Side-chain changes in a nanobody against a DUF3303 protein

The nanobody covered a surface of strands and adjoining loops on a DUF3303 domain-containing protein from Pseudomonadaceae, where acidic side chains lay beside aromatic and other nonpolar ones. All structures and binding effects described here were predicted by computer, not measured in a laboratory.

Target sequence: MLINGIEYRIQFASDVNPRDGLGLECWADNVPILEIFRDDRNQRYVVNLFQQDVPLEILEALIPTARKELGDFMP

Starting nanobody: QLQLVESGGGLVQAGGSMRLSCAASGSVNSNFAGWHRQAPGKQRELVAAIFRGRIGYDDSVKGRFTISRDNTKNTVYLQMNSLKVEDTAVYYCARYDISDGYNFYWGQGTQVTVSS

A model of the two together, with the target as the first chain:
Amino acid sequence: MLINGIEYRIQFASDVNPRDGLGLECWADNVPILEIFRDDRNQRYVVNLFQQDVPLEILEALIPTARKELGDFMP
Amino acid sequence: QLQLVESGGGLVQAGGSMRLSCAASGSVNSNFAGWHRQAPGKQRELVAAIFRGRIGYDDSVKGRFTISRDNTKNTVYLQMNSLKVEDTAVYYCARYDISDGYNFYWGQGTQVTVSS
């Protein structure tokens, strides 16, 4: 996925214990940048940043994909 | 409250090796452990990480640095080989605790200085 001329890799991964949910992972240069996680246990979306000062435009570019692909919370 | 303490930094000649440790004050249920570094005047950058059991390295350190962890000691390591002057930075470890409300914890940092 290309954001402001930089290539990012998008992956999806589920968690089952202790978190229940589905995460969108964003990777650059083979290191993780952030995760958008659908937390089914707490019925919320959260964003986890793995680097300092992550540019806002990266997160903004990922929100539509996260809304579409992560979907509704599971019971 | 979880505390992370880095150790193992110091002065080393180019081409040398050094091992950093990051000990946690308690048990950490974590899907992320990482080593970041910040050189003077530069942005803090993630150079090595374990995320959901997958290990990744920034290209600048790949093949020279190895991240590992010992869950019985709640400790994450960074083995640094073939050190270059460009590796000079303050190194910070980070852990993500998914059992504690998704809190991200940083250590205070340890200085690594590589002399030519």
């Amino acid at each position: 996925m290309l954001i402001n001329g930089i290539e990012y890799r998008i992956q999806f991964a589920s968690d089952v214990n202790p978190r229940d949910g589905l995460g969108l992972e964003c990777w650059a240069d083979n290191v993780p940048i952030l995760e958008i996680f659908r937390d089914d246990r707490n019925q919320r979306y959260v964003v986890n940043l793995f680097q300092q000062d992550v540019p806002l435009e990266i997160l903004e570019a990922l929100i539509p994909t996260a809304r579409k692909e992560l979907g509704d919370f599971m019971p | 409250q979880l505390q992370l303490v880095e150790s193992g930094g110091g002065l080393v000649q180019a081409g040398g090796s050094m091992r950093l440790s990051c000990a946690a004050s308690g048990s950490v249920n974590s899907n992320f452990a990482g080593w970041h570094r910040q050189a003077p005047g530069k942005q803090r950058e993630l150079v090595a990480a374990i995320f959901r059991g997958r290990i990744g390295y920034d290209d600048s350190v790949k093949g020279r640095f190895t991240i590992s962890r010992d869950n019985t000691k709640n400790t994450v390591y960074l083995q640094m080989n073939s050190l270059k002057v460009e590796d000079t930075a303050v190194y910070y470890c980070a852990r993500y605790d998914i059992s504690d409300g998704y809190n991200f914890y940083w250590g205070q940092g340890t200085q690594v200085t590589v002399s030519s």

Numbering runs sequentially along each chain, not by an antibody scheme, and residues belong to the nanobody unless assigned to the target. Each design was compared with the parent sequence, the best one up to that point.

The first design put leucine in place of Tyr96 and arginine in place of Ile98, both in CDR3, and was expected to enhance affinity. Leu96 still rested against target Asn48 but lost the hydrogen bond, while Arg98 only grazed target Pro18 and Arg19, where isoleucine had packed. Tyr57 gained a backbone hydrogen bond to target Asn30, but the mutated residues' own contacts did not explain the gain. Both mutations were kept.

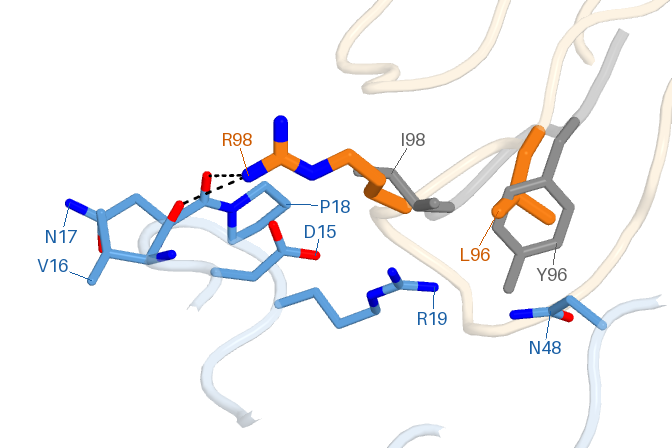
Arg98 and Leu96 (orange) and the old side chains (gray) are shown with target Pro18, Arg19 and Asn48 (blue). Here and below, any dashes link polar atoms that lie close in one sampled model; a bond that most other predictions lack is treated as absent in the text.

Serine in place of Asn29 in CDR1, with leucine in place of Arg98, was predicted to be harmful. Serine met target Pro18 as asparagine had, and leucine settled against target Pro18 and Arg19, so the contacts offered no clear reason.

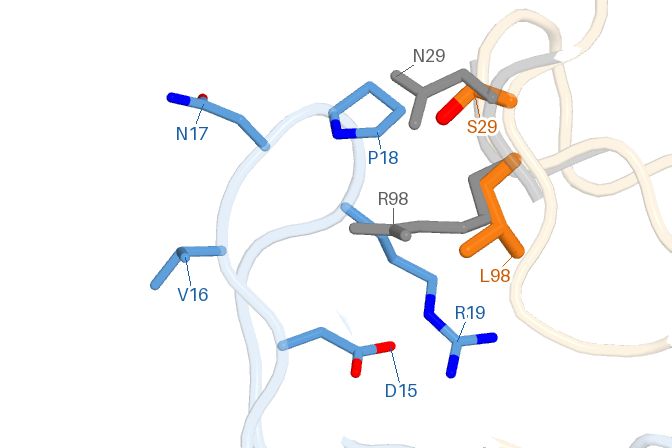
Leucine replaces Arg98 and serine replaces Asn29 near target Pro18 and Arg19.

With glycine in place of Asp58 in CDR2 and serine in place of Tyr102 in CDR3, the predicted effect was negative. Position 58 hardly reached the target either way. Tyrosine had lain against target Phe37, Asp39 and Arg44, hydrogen-bonding to the aspartate, and serine lost all this. Tyr57 also lost its backbone bond, perhaps because the neighboring glycine loosened the chain.

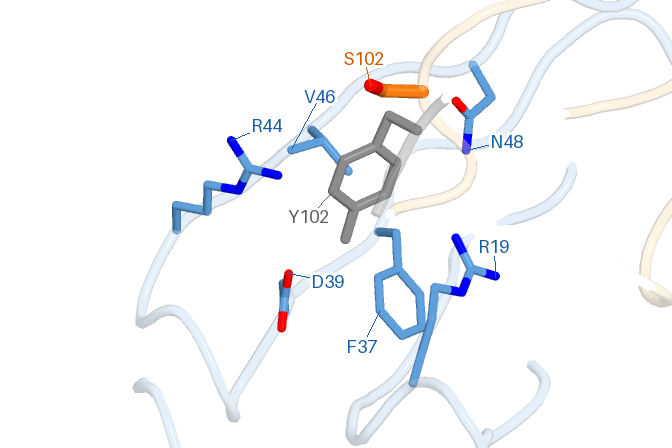
Serine replaces Tyr102 near target Phe37, Asp39 and Arg44.

Histidine in place of Phe51 and valine in place of Arg52, both in CDR2, were expected to reduce affinity sharply. No reliable complex was modelled. The mutations removed a nonpolar ring from target Trp27, Pro32 and Phe50 and a positive charge from target Asp15, Glu25 and Glu35, and either loss could have mattered.

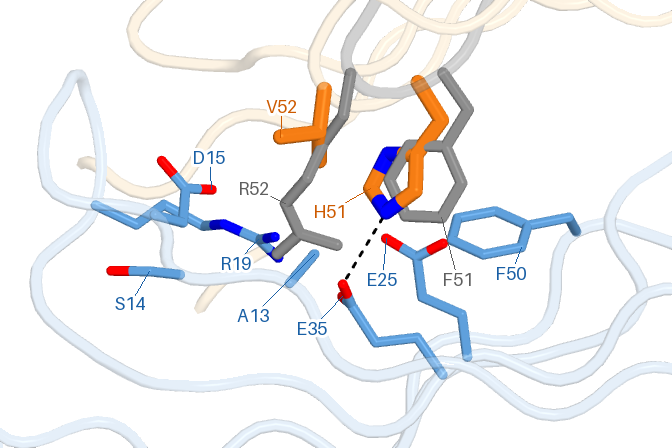
Histidine replaces Phe51 and valine replaces Arg52, shown with target Glu25, Glu35 and Phe50.

Tyrosine in place of Arg54 and phenylalanine in place of Gly56, also in CDR2, were predicted to be very harmful. The nanobody could not be placed with confidence. Tyrosine could not reproduce arginine's salt bridge to target Glu25, and a ring may not have fitted where glycine skimmed target Asn30 and Val31.

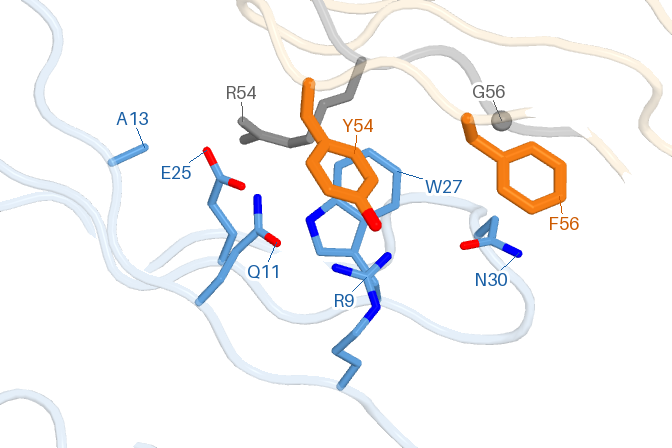
Tyrosine replaces Arg54 and phenylalanine replaces Gly56, shown with target Glu25, Trp27 and Asn30.

Leucine in place of Phe51, with serine in place of Tyr102, was predicted to be helpful. Leucine kept the ring's contacts with target Glu25, Trp27, Pro32 and Phe50 but left target Glu35, possibly a neater fit to the nonpolar patch. Serine again gave up tyrosine's contacts, but Arg98 and Ser99 gained backbone hydrogen bonds to target Arg41, suggesting that CDR3 had resettled. This became the parent sequence.

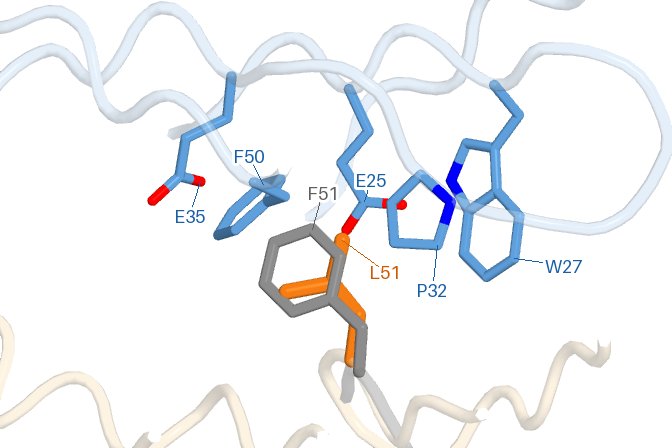
Leucine replaces Phe51 near target Trp27, Pro32 and Phe50.

Alanine in place of Arg52 and aspartate in place of Ser102 were expected to reduce affinity. Alanine lost the salt bridges to target Asp15, Glu25 and Glu35. Aspartate reached target Val46 more fully than serine had, but brought a probably repulsive negative charge close to target Asp39.

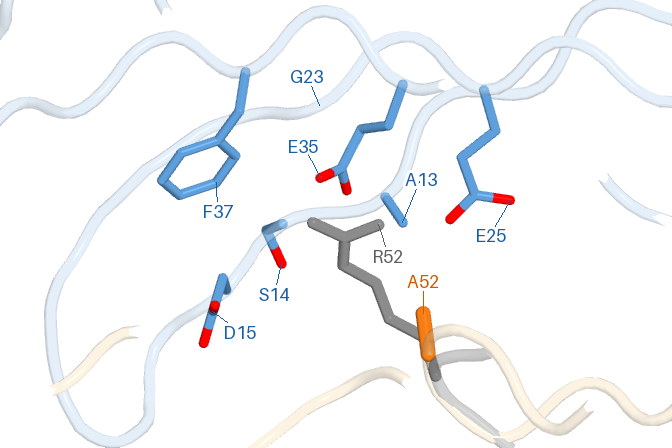
Alanine replaces Arg52 near target Asp15, Glu25 and Glu35.

For tyrosine in place of Leu51 and glutamine in place of Arg54, the predicted effect was strongly negative. Tyrosine kept leucine's packing and added a hydrogen bond to target Glu35. That apparently did not offset glutamine's loss of the salt bridge to target Glu25 and hydrogen bond to target Gln11, along with lost backbone bonds at Tyr57 and Arg98.

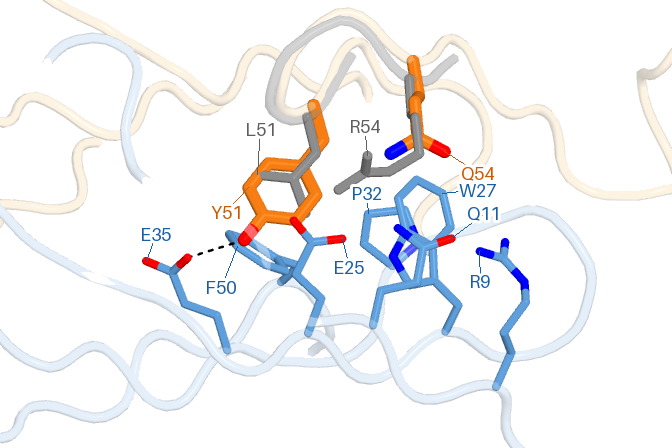
Tyrosine replaces Leu51 and glutamine replaces Arg54 near target Gln11, Glu25 and Glu35.

Glutamine in place of Asn31 in CDR1, with lysine in place of Arg52, was expected to enhance affinity greatly. The longer glutamine traded a hydrogen bond to target Asp15 for one to the backbone of target Val16. Lysine preserved arginine's salt bridges, lay along target Ala13 to Asp15 and hydrogen-bonded to that alanine's backbone, perhaps because its compact charged tip fitted more closely. Asn29 and Arg98 also reached target Asp20. Both mutations were carried forward, their separate contributions unknown.

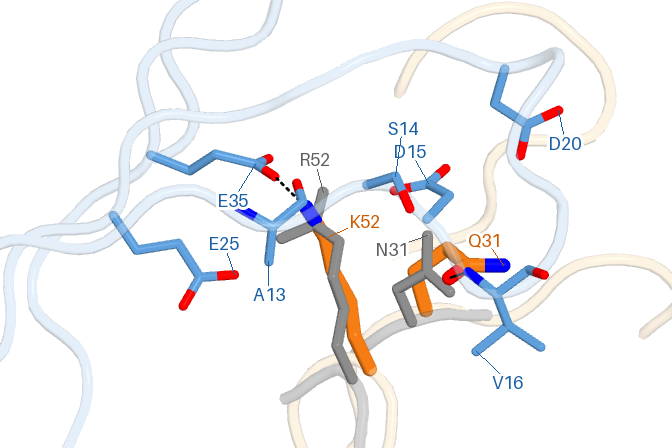
Lysine replaces Arg52 and glutamine replaces Asn31 near target Ala13, Asp15, Val16 and Glu25.

Aspartate in place of Gln31 and tyrosine in place of Lys52 were predicted to be very harmful. Aspartate paired with target Arg19 but sat near the like charge of target Asp15. Tyrosine offered hydrogen bonds to target Arg19 and Glu35 instead of lysine's salt bridges, probably leaving the acidic cluster poorly compensated.

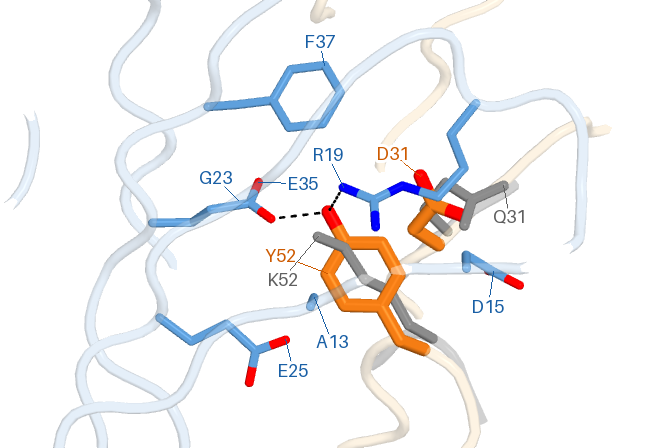
Tyrosine replaces Lys52 and aspartate replaces Gln31 near target Asp15, Arg19 and Glu35.

With histidine in place of Leu51 and serine in place of Lys52, the predicted effect was strongly negative. Histidine hydrogen-bonded to target Glu35 but left target Pro32, and serine hydrogen-bonded to target Glu25. Neutral polar contacts again seemed a poor substitute for salt bridges.

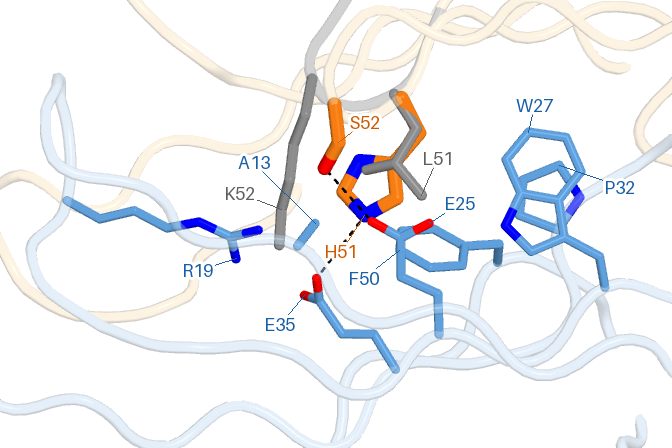
Serine replaces Lys52 and histidine replaces Leu51 near target Glu25, Pro32 and Glu35.

Serine in place of Asp58 and alanine in place of Arg98 were expected to reduce affinity greatly. Position 58 stayed peripheral. In the parent sequence, however, Arg98 now formed salt bridges with target Asp15 and Glu35 and leaned on target Asp20 and Phe37. Alanine met only target Pro18, making this the likelier cause.

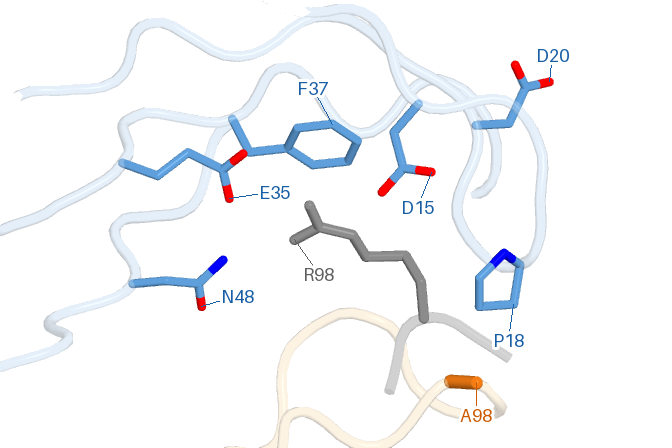
Alanine replaces Arg98 near target Asp15, Pro18 and Glu35.

Tyrosine in place of both Gln31 and Gly56 was predicted to be very harmful. No dependable binding arrangement emerged. The rings may have been too bulky where glutamine had bonded to target Val16 and glycine had brushed target Trp27, Asn30 and Val31.

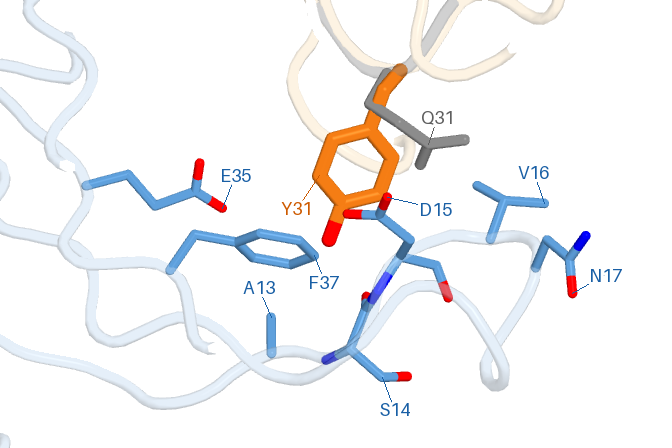
Tyrosine replaces Gln31, overlaid on the parent's pose, near target Asp15 and Val16.

In CDR3, phenylalanine in place of Leu96 and proline in place of Asp100 had a strongly negative predicted effect. Phenylalanine stayed on target Asn48 but lost target Phe50, and proline lost a glancing contact with target Arg41. Asn29 and Arg98 both left target Asp20, so the larger ring or the rigid proline may have shifted the loops.

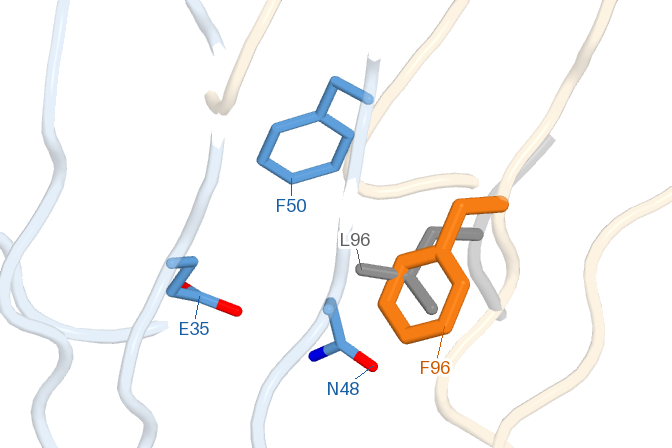
Phenylalanine replaces Leu96 near target Asn48 and Phe50.

Aspartate in place of Leu96 and methionine in place of Phe104, also in CDR3, were expected to reduce affinity. Both original residues had covered target Asn48 and Phe50. Aspartate made no lasting contact and methionine kept only the latter, probably thinning the nonpolar cover there.

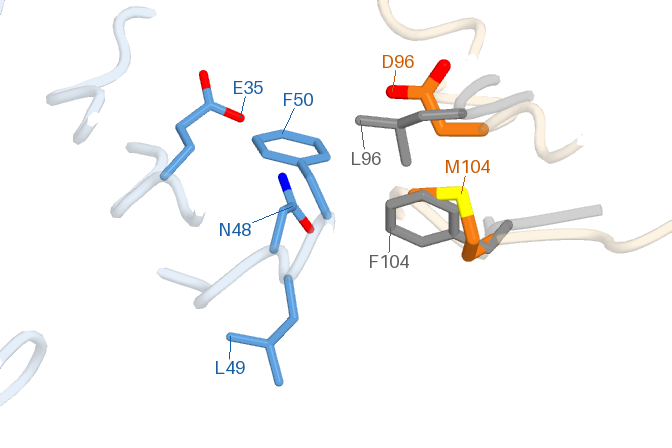
Methionine replaces Phe104 and aspartate replaces Leu96 near target Asn48 and Phe50.

A design with arginine in place of Asn29 and valine in place of Arg98 was expected to reduce affinity sharply. Both new side chains rested on target Pro18, while asparagine's hydrogen bond to target Asp20 and the Arg98 salt bridges vanished. A positive charge at position 29 apparently could not stand in for one at 98.

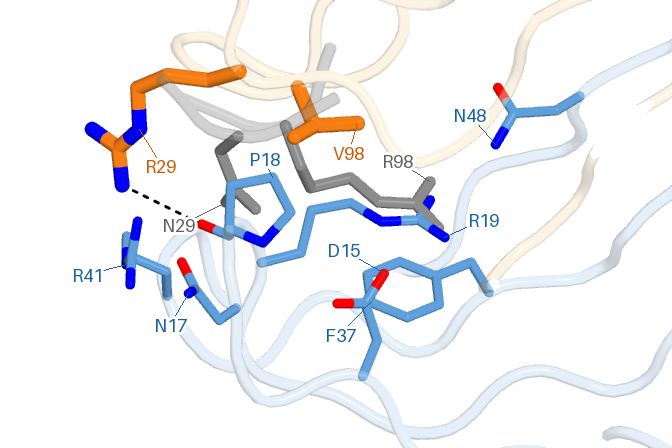
Valine replaces Arg98 and arginine replaces Asn29 near target Asp15, Pro18 and Arg19.

Valine in place of Phe32 in CDR1 and glutamine in place of Gly101 in CDR3 were predicted to be very harmful. The modelled complex was too uncertain to read. Valine may have fallen short of target Phe50, which the ring had touched, or glutamine may have crowded target Asp39, Asn42 and Arg44, which glycine had skirted.

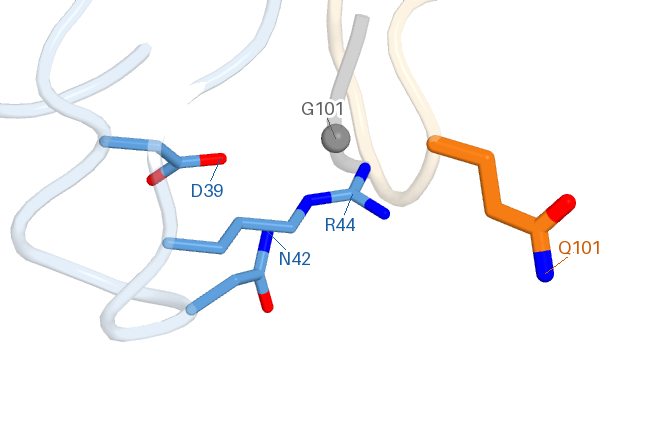
Glutamine replaces Gly101, shown with target Asp39, Asn42 and Arg44.

For tyrosine in place of Gln31 and glutamate in place of Phe32, the predicted effect was strongly negative. Again there was no trustworthy placement. Besides removing the glutamine that bonded to target Val16, the design swapped a ring that met target Phe50 for an acid, probably unwelcome on this acidic surface.

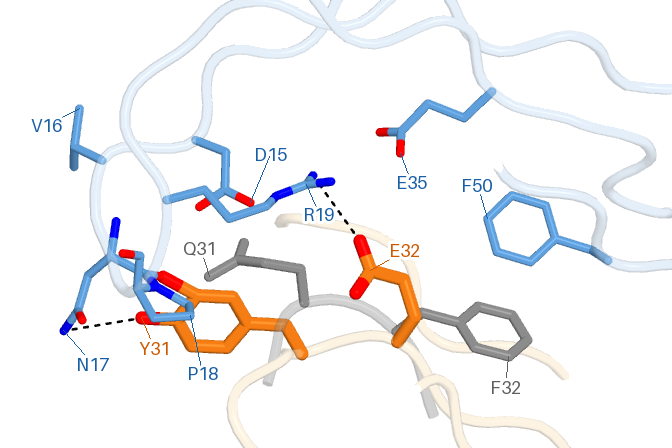
Tyrosine replaces Gln31 and glutamate replaces Phe32, shown with target Asp15, Val16 and Phe50.

Isoleucine in place of Phe32, with phenylalanine in place of Tyr57 in CDR2, was expected to reduce affinity greatly. Isoleucine scarcely reached target Phe50, and His36 lost its hydrogen bond to that residue's backbone. Position 57 lost its bond to target Asn30, which did not involve the tyrosine hydroxyl, suggesting a broader shift in fit.

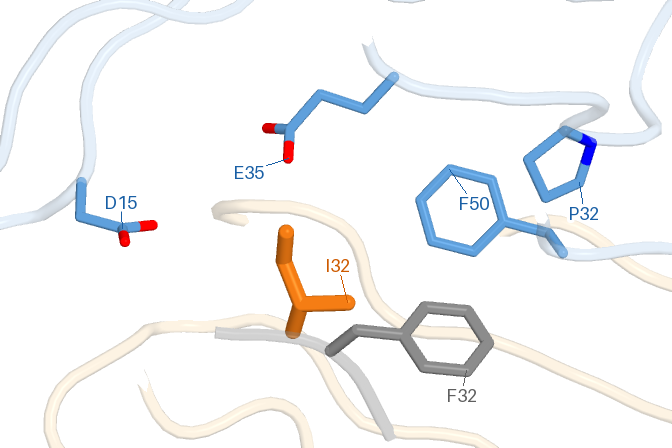
Isoleucine replaces Phe32 near target Glu35 and Phe50.

The best design overall was the ninth, which differed from the start by Gln31, Leu51, Lys52, Leu96, Arg98 and Ser102. Together these mutations were expected to enhance affinity greatly, and the interface was modelled with confidence.

Final nanobody: QLQLVESGGGLVQAGGSMRLSCAASGSVNSQFAGWHRQAPGKQRELVAAILKGRIGYDDSVKGRFTISRDNTKNTVYLQMNSLKVEDTAVYYCARLDRSDGSNFYWGQGTQVTVSS

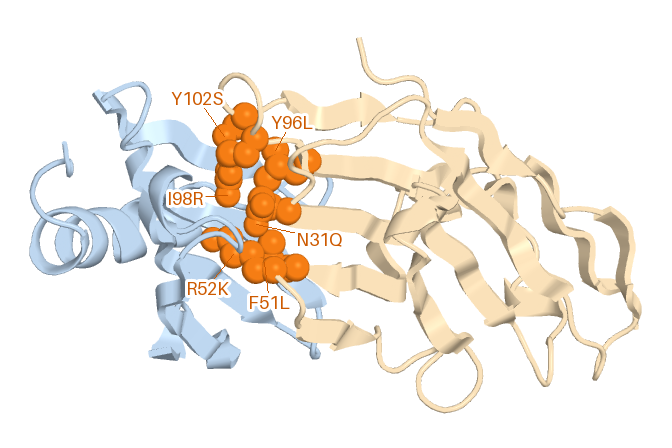
The final complex shows the target in pale blue, the nanobody in pale orange and the changed side chains as orange spheres.

The predictions favored well-placed positive charge against target Asp15, Glu25 and Glu35, supplied by lysine at 52 and arginines at 54 and 98. Around target Phe50 they favored nonpolar side chains of particular shapes: leucine at 51 and 96, and phenylalanine at 32 and 104. Hydrogen bonds from Gln31, His36 and Tyr57 to the target's backbone completed the fit. Because mutations came in pairs, these preferences remained inferences. The predictions disfavored designs that removed those positive charges, added acids at 31, 32, 96 or 102, or put larger residues in place of Gly56 or Gly101.